Substitutions in a nanobody against an archaeal ArsR family transcriptional regulator

The target is an ArsR family transcriptional regulator from Archaea: MYERDVDGDIQRLSETFKALSSPTRLRILVLCMEEEKTSRELREALGISKPLLISHLRKLLNAGLLEYRVELDEKRMIVRKYYRTRTDVPCIGEILRSVKGQLQVGD

The starting binder, a nanobody numbered sequentially along its chain: EVQLLESGGGEVQPGGSLRLSCAASGFTLSDYAVHWYRQAPGKQREWVSTIGKLGVAMYAESVKGRFTISRDNAKNTLYLQMSSLRAEDTAVYYCARRGESGGGELVWGQGTLVTVKP

Predicted complex (target, then binder):
């Protein structure tokens, strides 16, 4: 027996679609699909400010569409984040079937 | 084979301290930059701290001044000394090393749970 909060799942799905509804965020996802990118590389590619980019990245990270790894450059004494698009996110059909299955639990 | 095994998690009251350990096998810990990450319930895994091959330690802003990363080369073990713990520090803590391919992949341990009771 699997216990689920169906309203929470629907809310999370809604936030995912909100994250996808920005042309800028879609461009970030495409840029990070085949090769990871730093924030500097993304700013240069998109021509946007650092604060605006950070806001977009936060929304994509919170939605689980983007992830990052950390690399230490000991020579420069800095930490760099390398962003990449998650490839294990289910497509819309898989998401909707999951919600449908939860509504039918107990049938 | 390369393995990382975290231990030392547990329940602690706010303001308390814990020391996490990560025993490494299959490689020499001091040859790599090694990391601590954590994952709180319902959130993505986030970076906490790194110690480099040369011993340079770096921390996420949210833990600076409260956490100390270190290693013991003789024991091939990574540590995270946590103090002034808060409810938001509740998470599964993982140690990690870069994979041999050099891409974005990390090698992870199984994690150790830290719970800070309200």
């Amino acid at each position: 027996m699997y216990e689920r909060d169906v309203d929470g799942d629907i809310q999370r799905l809604s936030e995912t679609f909100k994250a996808l509804s920005s042309p800028t965020r879609l461009r970030i996802l495409v840029l990070c699909m085949e090769e990871e990118k730093t924030s500097r590389e993304l700013r240069e590619a998109l021509g946007i400010s650092k604060p605006l980019l950070i806001s977009h990245l936060r929304k994509l990270l919170n939605a689980g569409l983007l992830e990052y790894r950390v690399e230490l450059d000991e020579k420069r004494m800095i930490v760099r984040k390398y962003y990449r698009t998650r490839t294990d996110v289910p497509c819309i059909g898989e998401i909707l079937r999951s919600v449908k299955g939860q509504l039918q639990v107990g049938d | 084979e390369v393995q990382l095994l975290e231990s030392g998690g547990g329940e602690v009251q706010p303001g308390g301290s814990l020391r996490l350990s990560c025993a490494a096998s299959g490689f020499t810990l001091s040859d790599y930059a090694v990391h601590w990450y954590r994952q709180a319930p319902g959130k993505q895994r986030e970076w906490v701290s790194t110690i480099g091959k040369l011993g340079v330690a770096m921390y996420a802003e949210s833990v600076k001044g409260r956490f100390t990363i270190s290693r013991d080369n003789a024991k091939n073990t990574l540590y995270l000394q946590m103090s002034s713990l808060r409810a938001e520090d509740t998470a599964v803590y993982y140690c990690a090393r870069r994979g041999e391919s050099g891409g974005g992949e990390l090698v992870w341990g199984q994690g150790t749970l830290v719970t800070v009771k309200p």

Every structure and outcome here comes from a computational prediction, not from a laboratory measurement.

Problem 1. The starting binder is the running best. What does R98W + G104D, both in its CDR3 loop, do?

Solution. The variant is predicted to bind more weakly and is set aside. Binder R98 sits near the like charge of target R69, while G104 only grazes target E36, R69 and R84. Removing that repulsion might seem helpful, but the variant cannot be placed reliably on the target, so its contacts are unknown and neither substitution can be singled out.

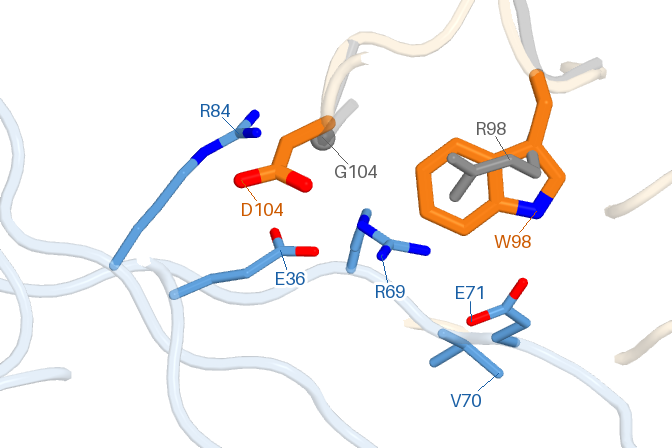
R98W + G104D is overlaid on the earlier pose near target E36, R69, V70, E71 and R84, with old side chains gray, new ones orange and target residues blue. Dashes in these pictures mark polar contacts in a single prediction; the text counts only contacts that most of the models share.

Problem 2. How does L54H, in the binder's CDR2, fare?

Solution. The modelled interaction gets weaker, so L54 stays. This leucine rests against target E74 and hydrogen-bonds to it through the backbone. The more polar histidine may pack less well there, though the variant has no dependable pose to confirm it.

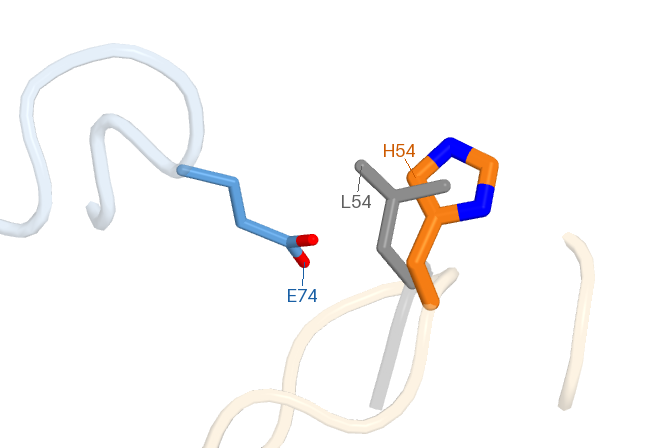
L54H is overlaid on the earlier pose beside target E74.

Problem 3. What follows from E105M in CDR3?

Solution. Tighter binding is predicted, and E105M joins the running best. Both the glutamate and the methionine make only marginal contact with target R84, so the contacts do not explain the gain. A flexible, uncharged side chain may simply be easier to bury at the interface.

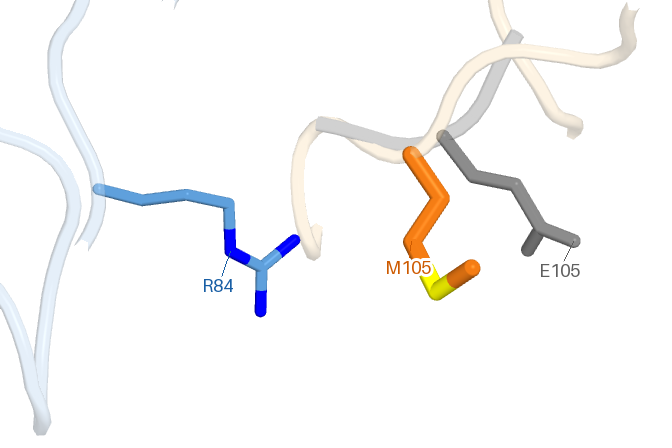
E105M is shown with target R84.

Problem 4. With M105 in place, what is the effect of L106S in CDR3?

Solution. This step makes the modelled interaction far weaker and is dropped. Binder L106 lies against target R69, whose long side chain offers a hydrocarbon surface as well as a charge. Serine is probably too short and polar to cover it, although the variant's placement is uncertain.

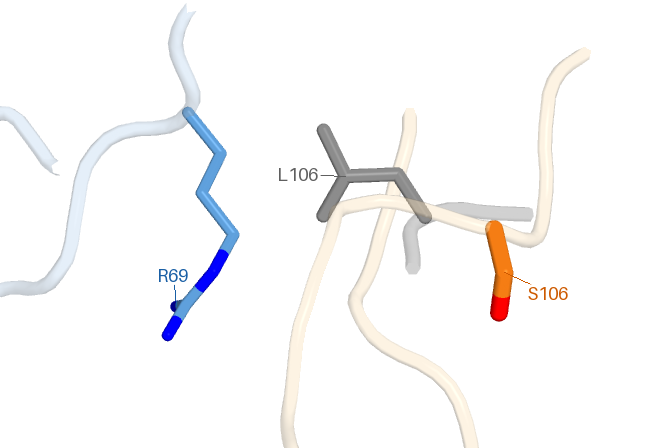
L106S is overlaid on the earlier pose beside target R69.

Problem 5. What does the CDR2 substitution L54H do in a binder that carries M105?

Solution. This time the variant is predicted to bind far more weakly, and leucine is retained. L54 still provides packing and a backbone hydrogen bond at target E74, and histidine again yields no trustworthy pose. Losses in both backgrounds suggest that leucine suits this spot better.

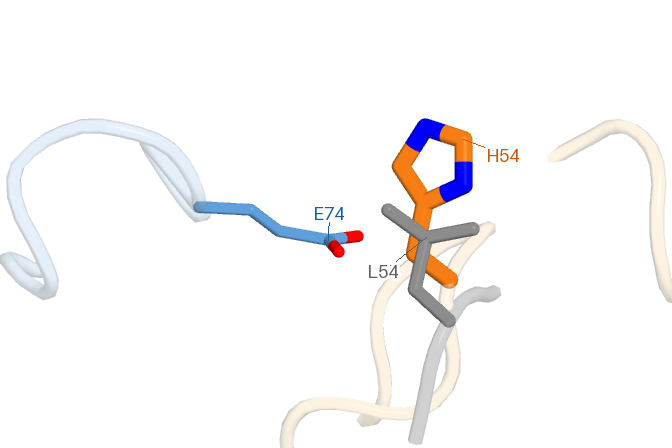
L54H is shown with target E74.

Problem 6. What happens with G52Y + G103W, in CDR2 and CDR3 respectively?

Solution. Predicted binding falls sharply, so both glycines stay. Binder G52 just brushes target L72 and E74, as G103 does target E36. Large rings might crowd the loops or restrict their backbones, but with two changes and no reliable pose, the cause remains open.

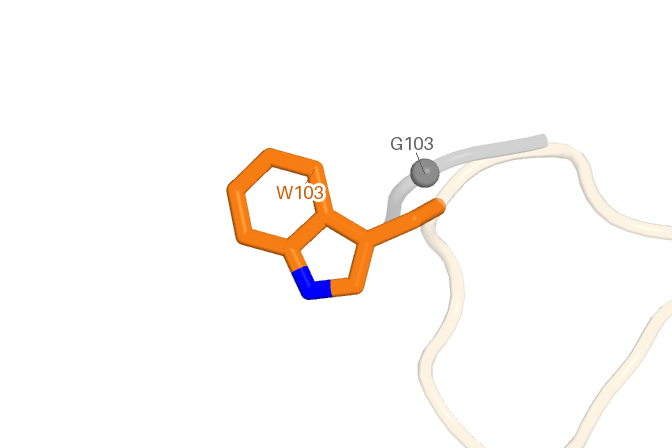
G103W is overlaid on the earlier pose, with no target residue close enough to draw.

Problem 7. How does the binder respond to H35A in CDR1?

Solution. It is expected to bind much more weakly, and H35 is kept. The histidine hardly reaches target V70, which does not account for so large a loss, and the alanine variant cannot be positioned with confidence. H35 may instead support the shape of the nanobody's own binding face.

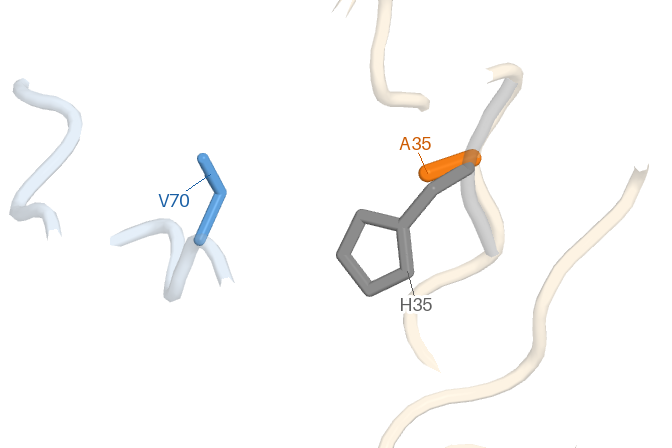
H35A is overlaid on the earlier pose near target V70.

Problem 8. What comes of G52D + V56Y, both in CDR2?

Solution. The modelled interaction becomes far weaker, and the pair is discarded. Binder V56 nestles against target E74 and M77, with a backbone hydrogen bond to E74, while G52 lightly touches target L72 and E74. Aspartate could repel that glutamate, and tyrosine could be too large for the valine's space. Both ideas are inferences, since no dependable pose emerges.

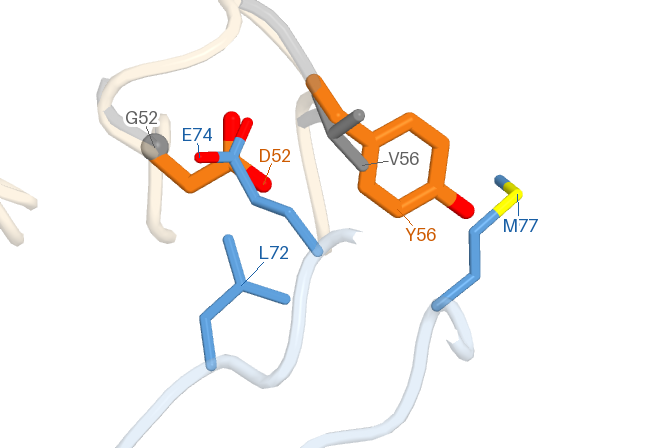
G52D + V56Y is overlaid on the earlier pose among target L72, E74 and M77.

Problem 9. What does M58F in CDR2 do?

Solution. Far weaker binding is predicted, so M58 remains. The methionine fits against a hydrophobic patch formed by target L72, M77 and V79. Phenylalanine is also hydrophobic, but its rigid ring may adapt less well than a flexible chain. Its own contacts cannot be assigned in this step.

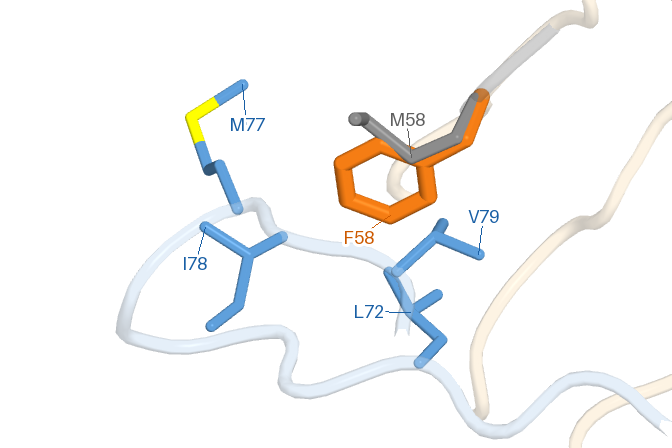
M58F is overlaid on the earlier pose near target L72, M77, I78 and V79.

Problem 10. How does H35P + G103Y, in CDR1 and CDR3, compare with the running best?

Solution. It is predicted to bind far more weakly and is not carried forward. Binder H35 and G103 have only glancing contacts, with target V70 and E36 respectively, and the variant has no settled pose. Proline removes a backbone hydrogen-bond donor, and step 7 suggests that losing H35 could be enough, but the tyrosine may contribute too.

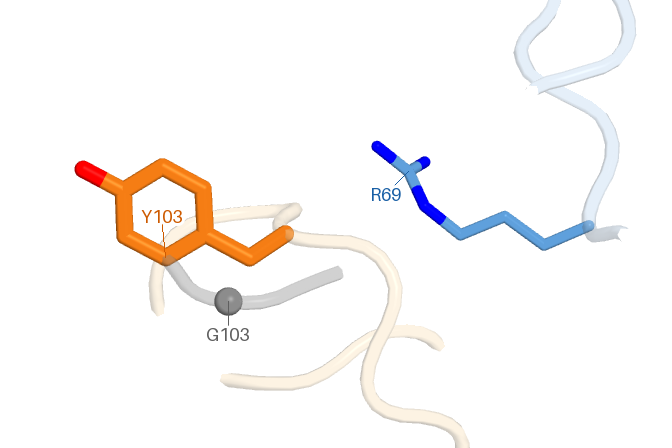
G103Y is overlaid on the earlier pose near target R69.

Problem 11. What is the result of R98K + G104Y in CDR3?

Solution. The modelled interaction gets stronger, and both substitutions join E105M in the running best. Just before this step, binder R98 forms a salt bridge with target E71, and G104 has a backbone hydrogen bond to target R69. Afterward K98 has no consistent partner, while Y104 lies across target E36, E67, R69 and R84. The added packing may outweigh the lost polar contacts, but the gain belongs to the pair.

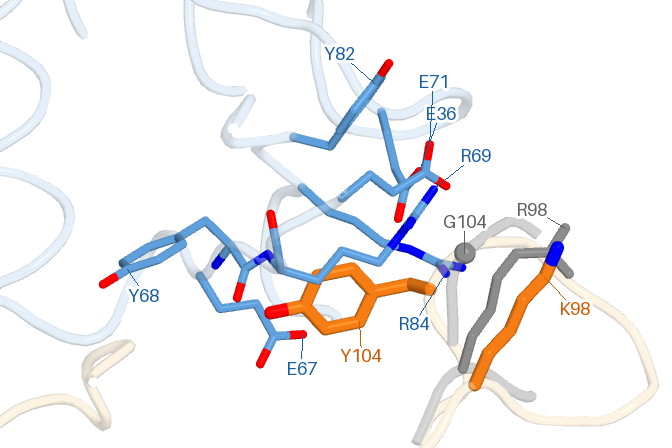
R98K + G104Y is shown with target E36, E67, Y68, R69, E71, Y82 and R84.

Problem 12. What does K53R + L106D, in CDR2 and CDR3, bring?

Solution. Computed binding is far weaker, leaving the running best unchanged. Binder K53 hydrogen-bonds to target E74 through its backbone, which arginine could also do, while L106 leans on target R69. Aspartate might be expected to attract R69, yet like serine in step 4 it gives up leucine's hydrophobic bulk. That is a plausible cause, though the substitutions are not separated and the new pose is unreliable.

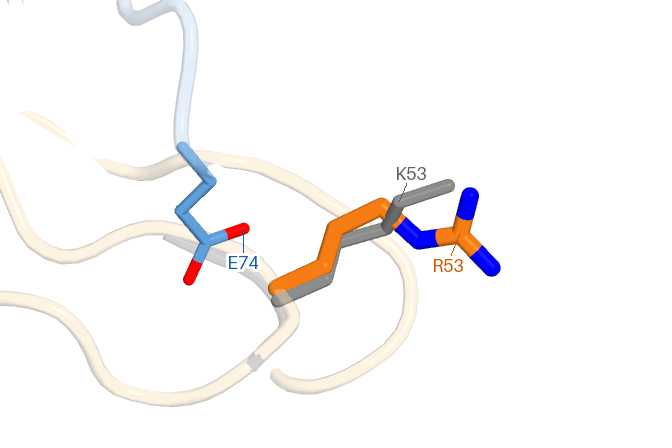
K53R is overlaid on the earlier pose beside target E74.

Problem 13. How does K53H + Y104F, again in CDR2 and CDR3, fare?

Solution. Predicted binding is about the same, and the running best keeps K53 and Y104. Binder H53 preserves the backbone hydrogen bond to target E74. F104 covers the same target residues as the tyrosine and adds Y68. Unless the two changes offset each other, neither the lysine side chain nor the tyrosine hydroxyl seems essential.

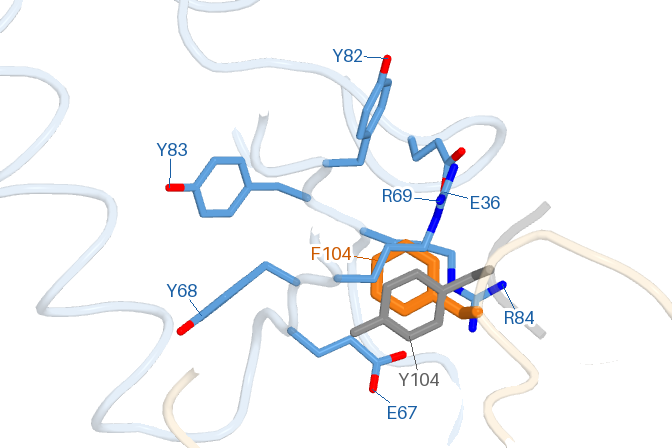
Y104F is shown with target E36, E67, Y68, R69, Y82, Y83 and R84.

Problem 14. What happens with Y104N in CDR3?

Solution. The variant is predicted to bind more tightly and becomes the running best. The ring's packing against target E36, E67, R69 and R84 disappears, and N104 merely skims R84. Elsewhere, however, binder G103 gains a backbone hydrogen bond to target R84, and binder K98 settles against target R69 despite their like charges. The smaller, polar residue may let the loop seat itself better, in a way that is worth more than the ring's contacts.

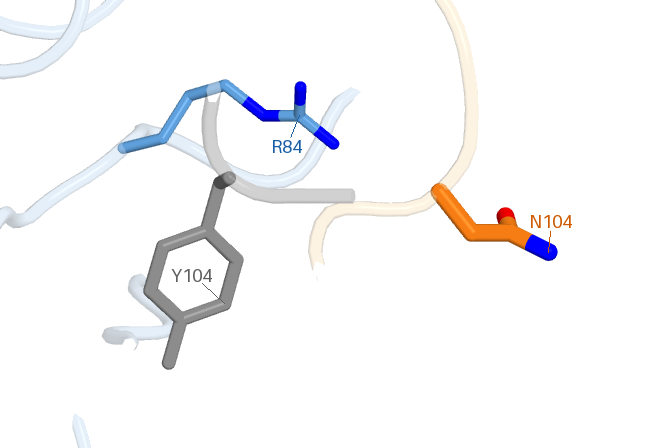
Y104N is shown near target R84, with the previous binder overlaid on the new pose.

Problem 15. With K98 and N104 present, what does M58F in CDR2 do?

Solution. The modelled interaction again gets far weaker, and methionine stays. Here F58 reaches the same target residues as M58, namely L72, M77 and V79, but binder G55 loses its backbone hydrogen bond to target E74. The stiffer ring may nudge CDR2 out of position, which would also fit step 9.

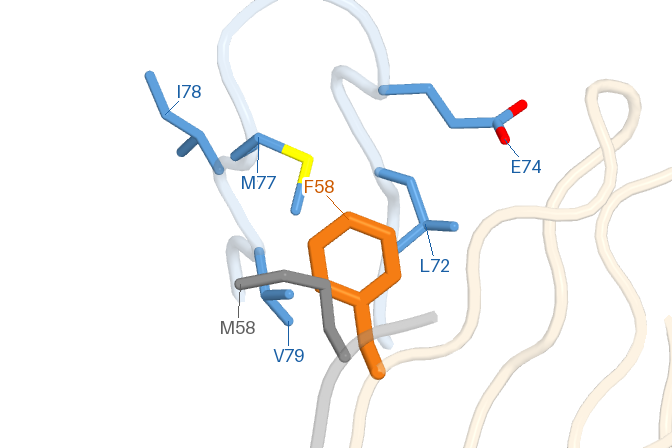
M58F is shown with target L72, E74, M77, I78 and V79.

Problem 16. What is the effect of I51V + G55F, both in CDR2?

Solution. Much weaker binding is expected, and neither is kept. Binder I51 scarcely meets target L72, whereas G55 makes a backbone hydrogen bond to target E74. Phenylalanine might distort the loop, or the shorter valine might loosen its support. With no credible pose for the variant, both remain guesses.

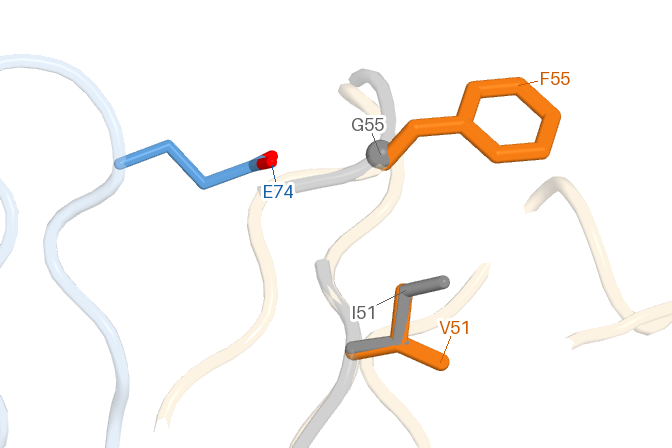
I51V + G55F is overlaid on the earlier pose near target E74.

Problem 17. What follows from G55E + G103M, in CDR2 and CDR3?

Solution. The pair is predicted to bind more weakly, so the glycines remain. Binder E55 keeps the backbone hydrogen bond to target E74, and M103 keeps the one to target R84, so these contacts do not explain the loss. A negative charge near target E74, or reduced backbone freedom in either loop, could be responsible.

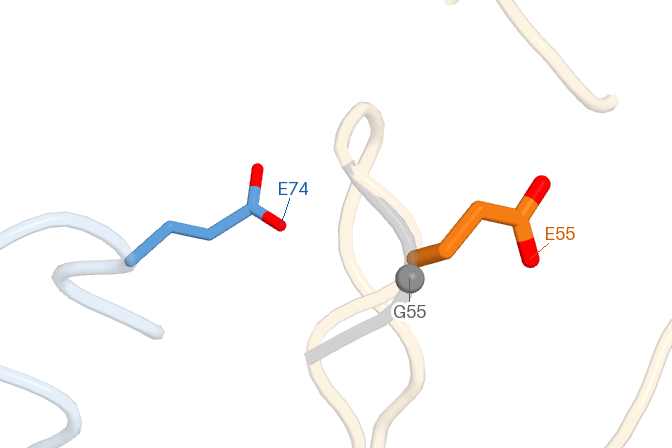
G55E is shown with target E74.

The best design overall comes from step 14 and carries R98K + G104N + E105M. It is predicted to bind far more tightly than the start, with moderate confidence in the modelled interface.

Its sequence is: EVQLLESGGGEVQPGGSLRLSCAASGFTLSDYAVHWYRQAPGKQREWVSTIGKLGVAMYAESVKGRFTISRDNAKNTLYLQMSSLRAEDTAVYYCARKGESGGNMLVWGQGTLVTVKP

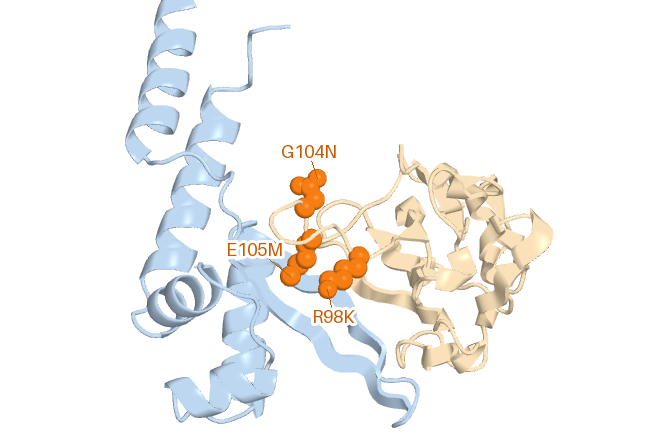
The whole final complex is shown with the target pale blue, the binder pale orange and the side chains of R98K + G104N + E105M as orange spheres.

The predictions favor a binder that combines hydrophobic packing along the target's strands with backbone hydrogen bonds. In the framework, binder Y37 and W47 lie against target Y68, with Y37 hydrogen-bonding to the backbone of target V70 and W47 also covering target V70 and V79. Binder Q44 meets target L61, and T50 in CDR2 meets target L72. These four positions are not varied, so their preferences are untested.

In CDR2, the backbone of binder residues 53 to 56 holds target E74. The favored design has leucine at 54, glycine at 52 and 55, valine at 56, and a flexible methionine at 58 for target L72, M77 and V79. Position 53 appears to accept histidine as well as lysine.

In CDR3, the predictions favor leucine at 106 against target R69, asparagine over tyrosine at 104, and methionine over glutamate at 105. In the final model, binder M105 packs among target E36, E67, Y68, R69, Y83 and R84. Binder G103 bonds to target R84 through the backbone and K98 rests on target R69, though neither position is varied alone.

The predictions argue against histidine at binder position 54, phenylalanine at 58, a short polar residue at 106 and the loss of H35, however slight its contact with the target. Replacing binder G52, G55 or G103 also looks unfavorable, although that evidence comes only from paired substitutions.